Researcher: The target is a phasin family protein from Acetobacteraceae: MSDRFGFKPDMDVFKMLSDFKMPSIPAMPDMEALAAAQRKNIEAFSAANRVALEGAQAVARRHMEILQQSVAEMTEAMKALSATDAPQDKAAKQAELAKSTYEKAVANLQELAELIQRSNSEALGLLNKRFAEAMDEVKGLVGKQAK

The starting design is a 94-residue minibinder: SAKELLLSLLNLLKKLEDFVEKAEKKNKKFIKEIDEARDDDDDDPDNAEDLAEEAKQAAEYLKEVPEDSKELVKIIIKIFKGMLKLVKDELKKN

The two are predicted to dock like this:
Amino acid sequence: MSDRFGFKPDMDVFKMLSDFKMPSIPAMPDMEALAAAQRKNIEAFSAANRVALEGAQAVARRHMEILQQSVAEMTEAMKALSATDAPQDKAAKQAELAKSTYEKAVANLQELAELIQRSNSEALGLLNKRFAEAMDEVKGLVGKQAK
Amino acid sequence: SAKELLLSLLNLLKKLEDFVEKAEKKNKKFIKEIDEARDDDDDDPDNAEDLAEEAKQAAEYLKEVPEDSKELVKIIIKIFKGMLKLVKDELKKN
Repeated sequence: MSDRFGFKPDMDVFKMLSDFKMPSIPAMPDMEALAAAQRKNIEAFSAANRVALEGAQAVARRHMEILQQSVAEMTEAMKALSATDAPQDKAAKQAELAKSTYEKAVANLQELAELIQRSNSEALGLLNKRFAEAMDEVKGLVGKQAK
Repeated sequence: SAKELLLSLLNLLKKLEDFVEKAEKKNKKFIKEIDEARDDDDDDPDNAEDLAEEAKQAAEYLKEVPEDSKELVKIIIKIFKGMLKLVKDELKKN
């Protein structure tokens, strides 16, 4: 269920990445093939984590920009309150600023959610690609043993 | 009274400033930790384990970002409500 701001980022994907365990490689008759497969697993796991960390940094940088922008918008709203305008015009101005600020806040939350999801998709893509490759390697080895 | 409402707004602005400062300090520390983790050699399995631990920390940090953003919006809404009430009370005088 989404919250009242209209988004719910899937944060569990980052937990899945951090909790990911390398799958057990079935018994292999060739120790050289086992070592090569394990090296590929470590490399894929590291690459996925680097992509996830790059995405997390992008979220943190954007979050800081949003925080700084929010302070600037509040400062501007306070300046408008001290203006010499008629009270009716001040009320209309403050209502418009509140609406605009709320709409921007919702859009910013949606942007942060999209950044998180994009990074998760890239990281999971790397893991899924390596998993498929590992399954093909196992299928090839089982085929040789079966003959 | 108008004086009491103005004092309440100033307290809310201080709360906003403190909230933003705390969040920025957290974000800067987090970015620095990731930069340090990404500088390590990819070939070393110990570095792969360190990257995985940092990814776990990143996941925990990222759970906080939506909640911090919702709290920011709540503070902003309270400030606007106070500003609108001040202007509304000024309008009644005129």

How does it sit?

Modeller: Every structure and binding outcome here is a computational prediction, with nothing measured. The binder lays two helices along the largely helical target. Its first helix follows the target from L53 to M74, mixing hydrophobic contact with hydrogen bonds to Q57, H63 and Q68. An acidic loop passes target R50. The second helix runs back from target F45, past F14 and V59, to M74 and P87.

Researcher: What does the first trial, D46→F, do?

Modeller: Computed binding goes down sharply. Binder D46, early in the second helix, has no lasting target contact, and with phenylalanine the complex cannot be placed reliably. The contacts leave this drop unexplained.

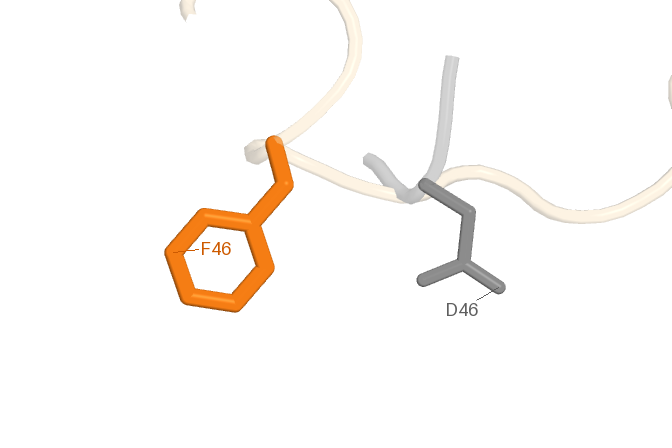
D46→F overlaid on the parent pose, with no target residue near enough to draw; close-ups show old side chains gray, new ones orange and target residues blue. Dashes in these pictures mark polar contacts in a single prediction; some don't hold up in repeat predictions, and the text doesn't count them.

Researcher: And A52→L?

Modeller: That brings a large fall in computed binding. Binder A52 rests against target F45, whereas the variant has no dependable pose. Leucine may be too bulky for a spot where a methyl group already reaches the target.

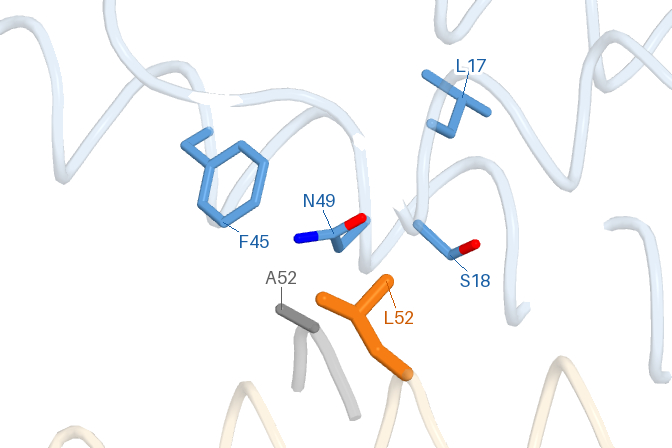
A52→L overlaid on the parent pose, near target L17, S18, F45 and N49.

Researcher: How about L62→N + S69→D + I79→V?

Modeller: Computed binding goes far down. Binder L62 nestles among target M11, F14, A56 and V59, while asparagine only grazes the last two. Binder D69 keeps serine's contact with target L109 and adds a hydrogen bond to H63, as binder N27 loses its own. Binder V79 still meets target M74. A polar amide in a greasy pocket is a plausible cause, but the replacements are not separated.

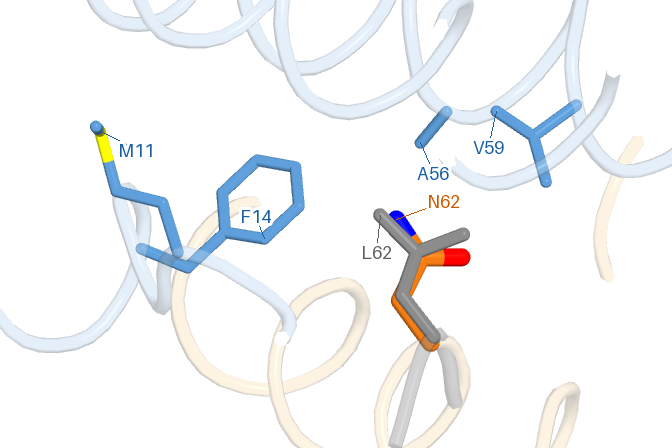
L62→N among target M11, F14, A56 and V59.

Researcher: What comes of I34→S + A59→I + Y61→V?

Modeller: A steep drop in computed binding. In the parent sequence, I34 touches target L53 and Q57, A59 touches target F14, and Y61 touches target A60. The variant yields no trustworthy arrangement. Serine and valine remove contact surface while isoleucine adds bulk at a close approach, and any of them could contribute.

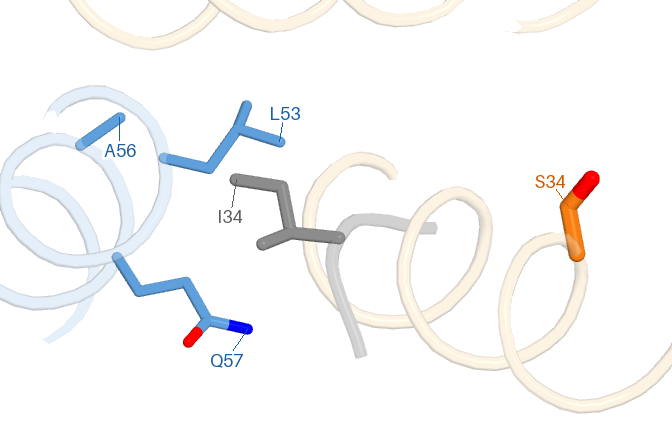
I34→S overlaid on the parent pose, near target L53, A56 and Q57.

Researcher: Next is V20→W + A58→L + L84→T.

Modeller: Computed binding goes down heavily. Binder V20 sits against target L67 and V71, binder A58 skims L53 and A56, and binder L84 meets Q94. The new contacts are unknown because placement becomes uncertain. Crowding by tryptophan or leucine is possible, as is a cost from the smaller, polar threonine.

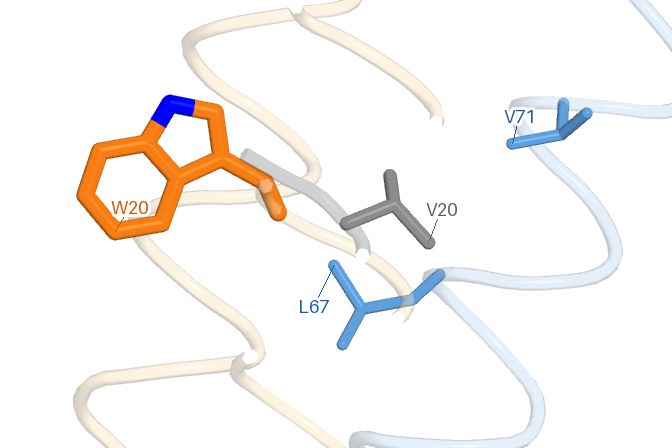
V20→W overlaid on the parent pose, beside target L67 and V71.

Researcher: What about F19→Y, in the first helix?

Modeller: It takes computed binding down. Binder F19 only brushes target L67, and tyrosine leans on it more fully, so the contacts don't explain the loss. Perhaps the added hydroxyl is poorly accommodated in hydrophobic surroundings.

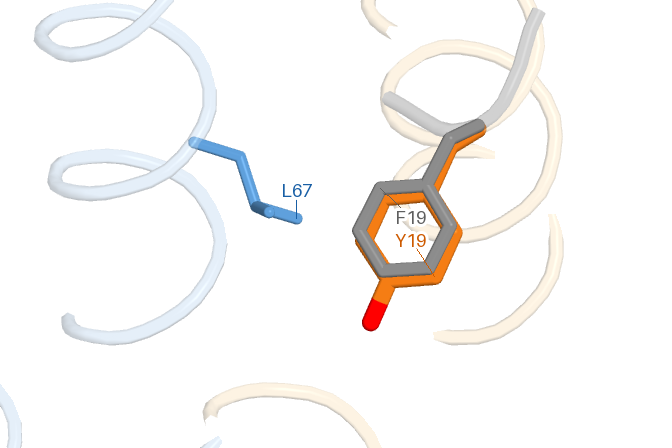
F19→Y beside target L67.

Researcher: And N27→D, further along that helix?

Modeller: Computed binding goes up, and this variant becomes the parent sequence. Binder N27 hydrogen-bonds to target H63 and touches M64. Aspartate keeps both and also lies against H63. Its shape is nearly the same, but a carboxylate may be a better acceptor for the histidine's ring NH.

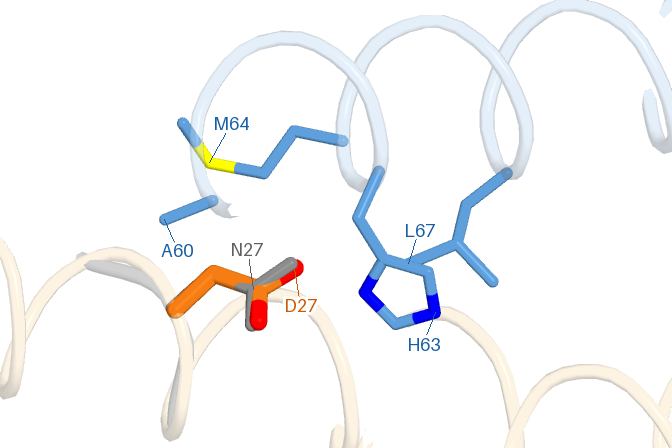
N27→D with target A60, H63, M64 and L67.

Researcher: With D27 in place, how does A55→Y fare?

Modeller: Down goes computed binding. Binder A55, in the second helix, lightly touches target N49 and L53. Tyrosine presses against target N49 and A52, but binder L51 loses target S46, and the backbone hydrogen bonds linking binder R38 and D40 to target R50 disappear. The ring may push this end of the interface out of position.

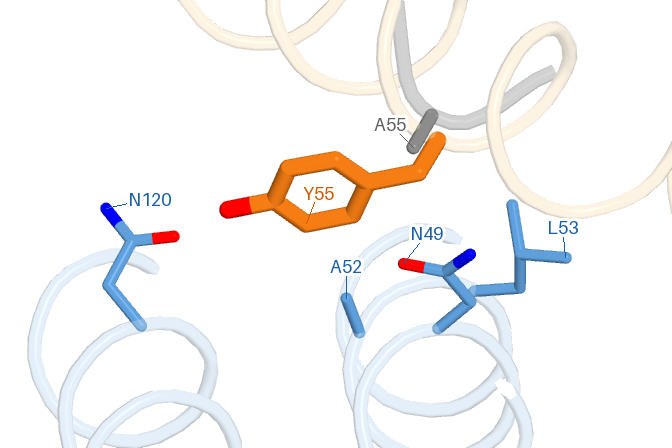
A55→Y with target N49, A52, L53 and N120.

Researcher: What does D41→L do in the loop?

Modeller: Computed binding holds about level, so the parent sequence stays. Binder D41 has no persistent partner, while leucine reaches target R50. That arginine loses its salt bridge to binder D42 and its backbone hydrogen bonds with binder R38 and D40. Either the changes offset each other or these polar links matter little.

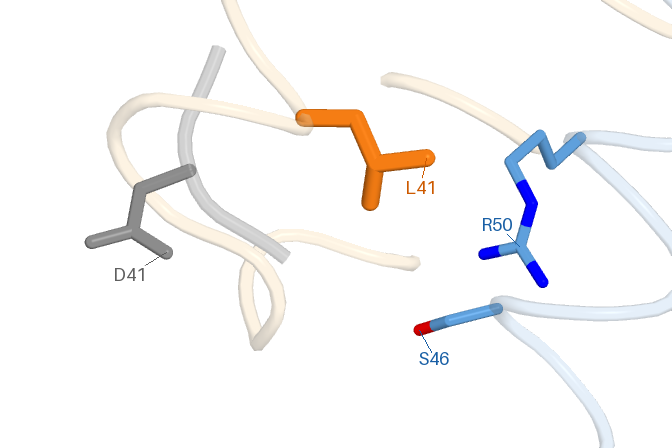
D41→L near target S46 and R50, with the old binder overlaid on the new pose.

Researcher: And L62→F?

Modeller: This sends computed binding down. In the current parent sequence, L62 contacts target F14, A56, V59 and I116. Phenylalanine trades I116 for M11, and neighbouring binder V65 loses target V59 and H63. Taken with the asparagine variant, this suggests the pocket prefers leucine's shape as well as its hydrophobicity.

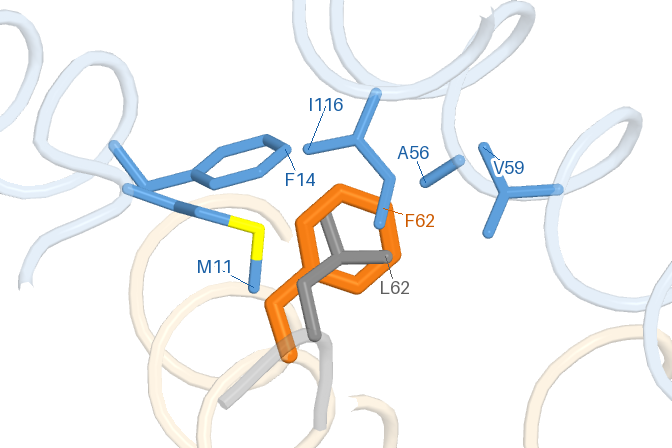
L62→F among target M11, F14, A56, V59 and I116.

Researcher: What happens with L10→V + K28→P + L51→V?

Modeller: Computed binding goes down a long way. Beforehand, binder L10 has no regular partner, K28 lies against target M64, and L51 meets target S46 and R50. Afterwards no pose is convincing. Proline inside a helix is a natural suspect, since it lacks a backbone NH, though valine also favors helices less than leucine does.

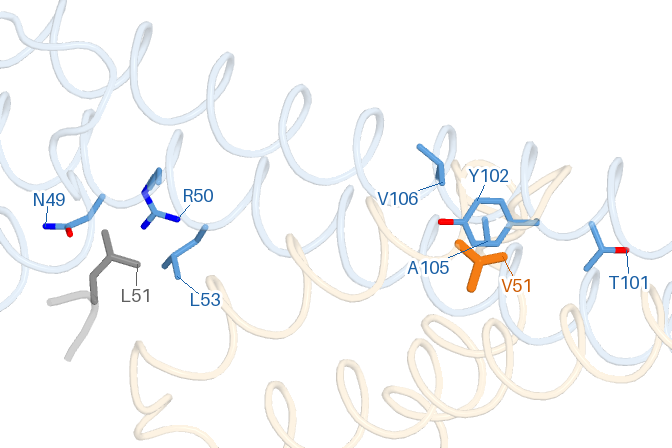
L51→V overlaid on the parent pose, with target residues including N49, R50, L53 and Y102.

Researcher: And F30→Y + I34→S + A55→I?

Modeller: The fall in computed binding is large. Binder F30 contacts target A56, binder I34 contacts L53 and Q57, and binder A55 lies close to N49 and L53. The variant cannot be positioned with confidence. Both trials containing S34 drop, as do both enlarging A55, but no single replacement can be blamed here.

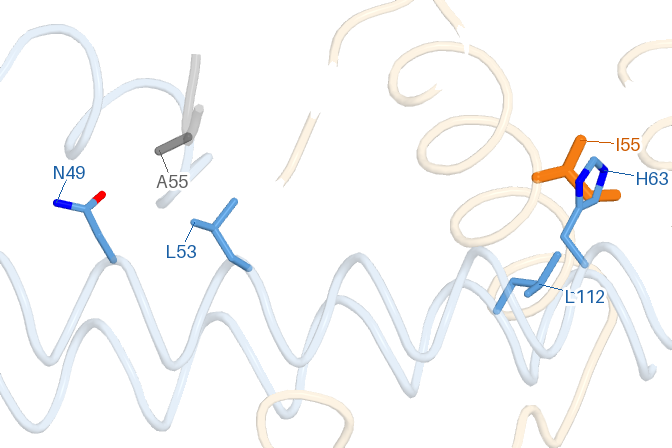
A55→I overlaid on the parent pose, with target N49, L53, H63 and L112.

Researcher: How does E17→Y + I75→L + F80→L do?

Modeller: Computed binding goes up, and all three join D27 in the parent sequence. Binder E17 has no steady partner, whereas tyrosine lies against target V71 and hydrogen-bonds to T75, using both ring and hydroxyl. Binder position 75 makes no sustained contact either way. Binder L80 keeps phenylalanine's contacts with target M74, A98 and T101 but gives up A77 and L97. Elsewhere, the binder gains contact with target F7 and A105 and loses backbone hydrogen bonds to R50. Tyrosine is an appealing explanation, but the gain belongs to the group.

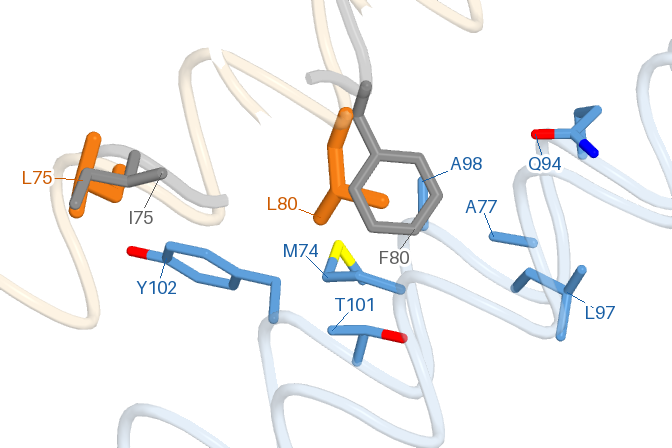
F80→L and I75→L, with target residues including M74, A77, L97, A98 and T101.

Researcher: From there, what about V20→A + I34→A + D46→F?

Modeller: Computed binding is essentially unchanged, and none is kept. Binder A20 retains target L67 but loses V71, binder A34 retains Q57 but loses L53, and binder F46 reaches I42, where aspartate had no partner. The larger side chains at 20 and 34 thus seem dispensable in this combination. The effect of F46, so costly alone in the starting design, apparently depends on the surrounding sequence.

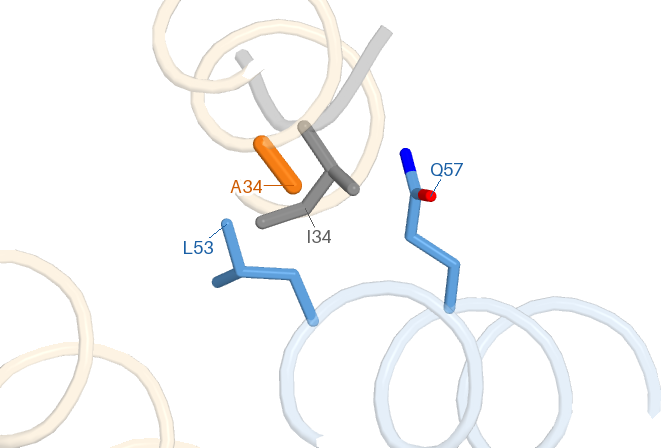
I34→A beside target L53 and Q57.

Researcher: And L13→M + L86→Y + V87→T?

Modeller: There is no real shift in computed binding, so the parent sequence stands. Binder M13 adds target M74 to leucine's contact with M78. Binder Y86 settles against target L81, which leucine only skims. Binder T87 keeps valine's contacts with target K90 and A91, exchanging Q94 for P87. Meanwhile binder K70 draws away from target D3 and F7, so gains and losses may cancel.

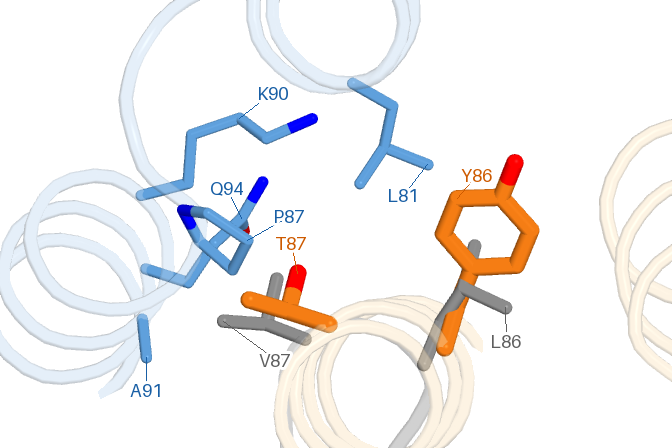
V87→T and L86→Y with target L81, P87, K90, A91 and Q94.

Researcher: What does L13→M do alone?

Modeller: It leaves computed binding about the same and is not carried forward. The flexible methionine again spans target M74 and M78, while binder K70 loses its salt bridge to target D3. Either hydrophobic side chain seems to suit this patch.

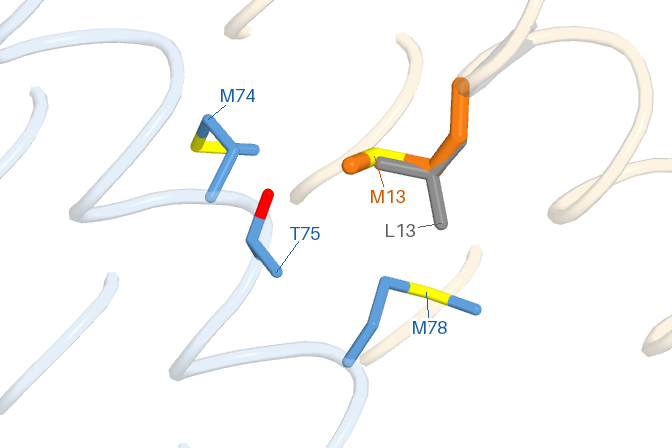
L13→M with target M74, T75 and M78.

Researcher: How about L9→F + L51→Q + K74→D?

Modeller: Computed binding hardly moves, and the parent sequence is retained. Binder L9 grazes target L81, while phenylalanine meets M78. Binder L51 touches target R50, whereas glutamine lies against F45 and S46, hydrogen-bonds to S46 and makes a backbone hydrogen bond with N49. Binder position 74 has no stable partner with either charge. This partly polar stretch of the target appears to accept an amide in place of leucine.

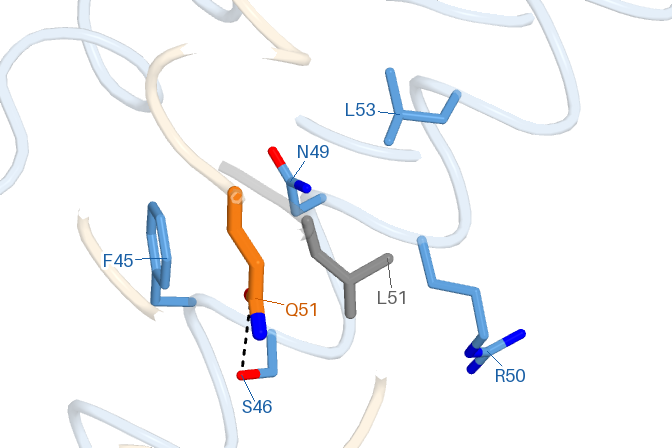
L51→Q with target F45, S46, N49, R50 and L53.

Researcher: And N94→S?

Modeller: Computed binding stays much as it is, so serine is not adopted. At the binder's C-terminus, asparagine just brushes target P87 and serine makes fuller contact. Such a peripheral touch probably contributes little.

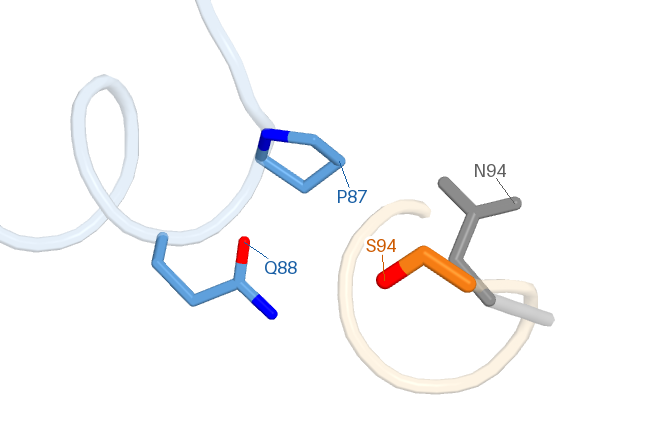
N94→S near target P87 and Q88.

Researcher: Which design comes out best overall?

Modeller: The one carrying E17→Y + N27→D + I75→L + F80→L. Its computed binding is far above that of the starting design, and its interface is predicted with confidence.

Its sequence is: SAKELLLSLLNLLKKLYDFVEKAEKKDKKFIKEIDEARDDDDDDPDNAEDLAEEAKQAAEYLKEVPEDSKELVKLIIKILKGMLKLVKDELKKN

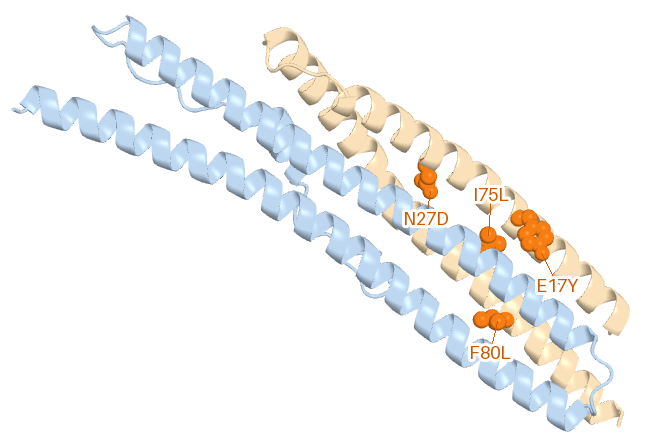
The whole final complex, with the target pale blue, the binder pale orange and side chains that differ from the start as orange spheres.

Researcher: So what does this target want from a binder?

Modeller: The predictions favor a long hydrophobic face with well-placed polar partners. Binder L13, L16, V20, L72, I76, L80 and M83 cover the target from L67 to M78. Binder position 62 favors leucine for the pocket at target F14, A56 and V59. Aspartate at binder 27, facing target H63, is the one gain traced to a single replacement. Tyrosine at 17, reaching target V71 and T75, is favored together with leucines at 75 and 80. Binder E24 and D35 hydrogen-bond to target Q68 and Q57, and R38 and E90 form salt bridges with target E54 and K90, though no trial replaces them.

The predictions argue against enlarging binder A52 or A55, an aromatic ring at 62, and tyrosine at 19. Asparagine at 62, proline at 28, tryptophan at 20 and serine at 34 deserve caution, although they appear only in combinations. Extra contacts from binder positions 13, 41 and 94 bring no computed gain, so a side chain that touches more of the target is not necessarily favored.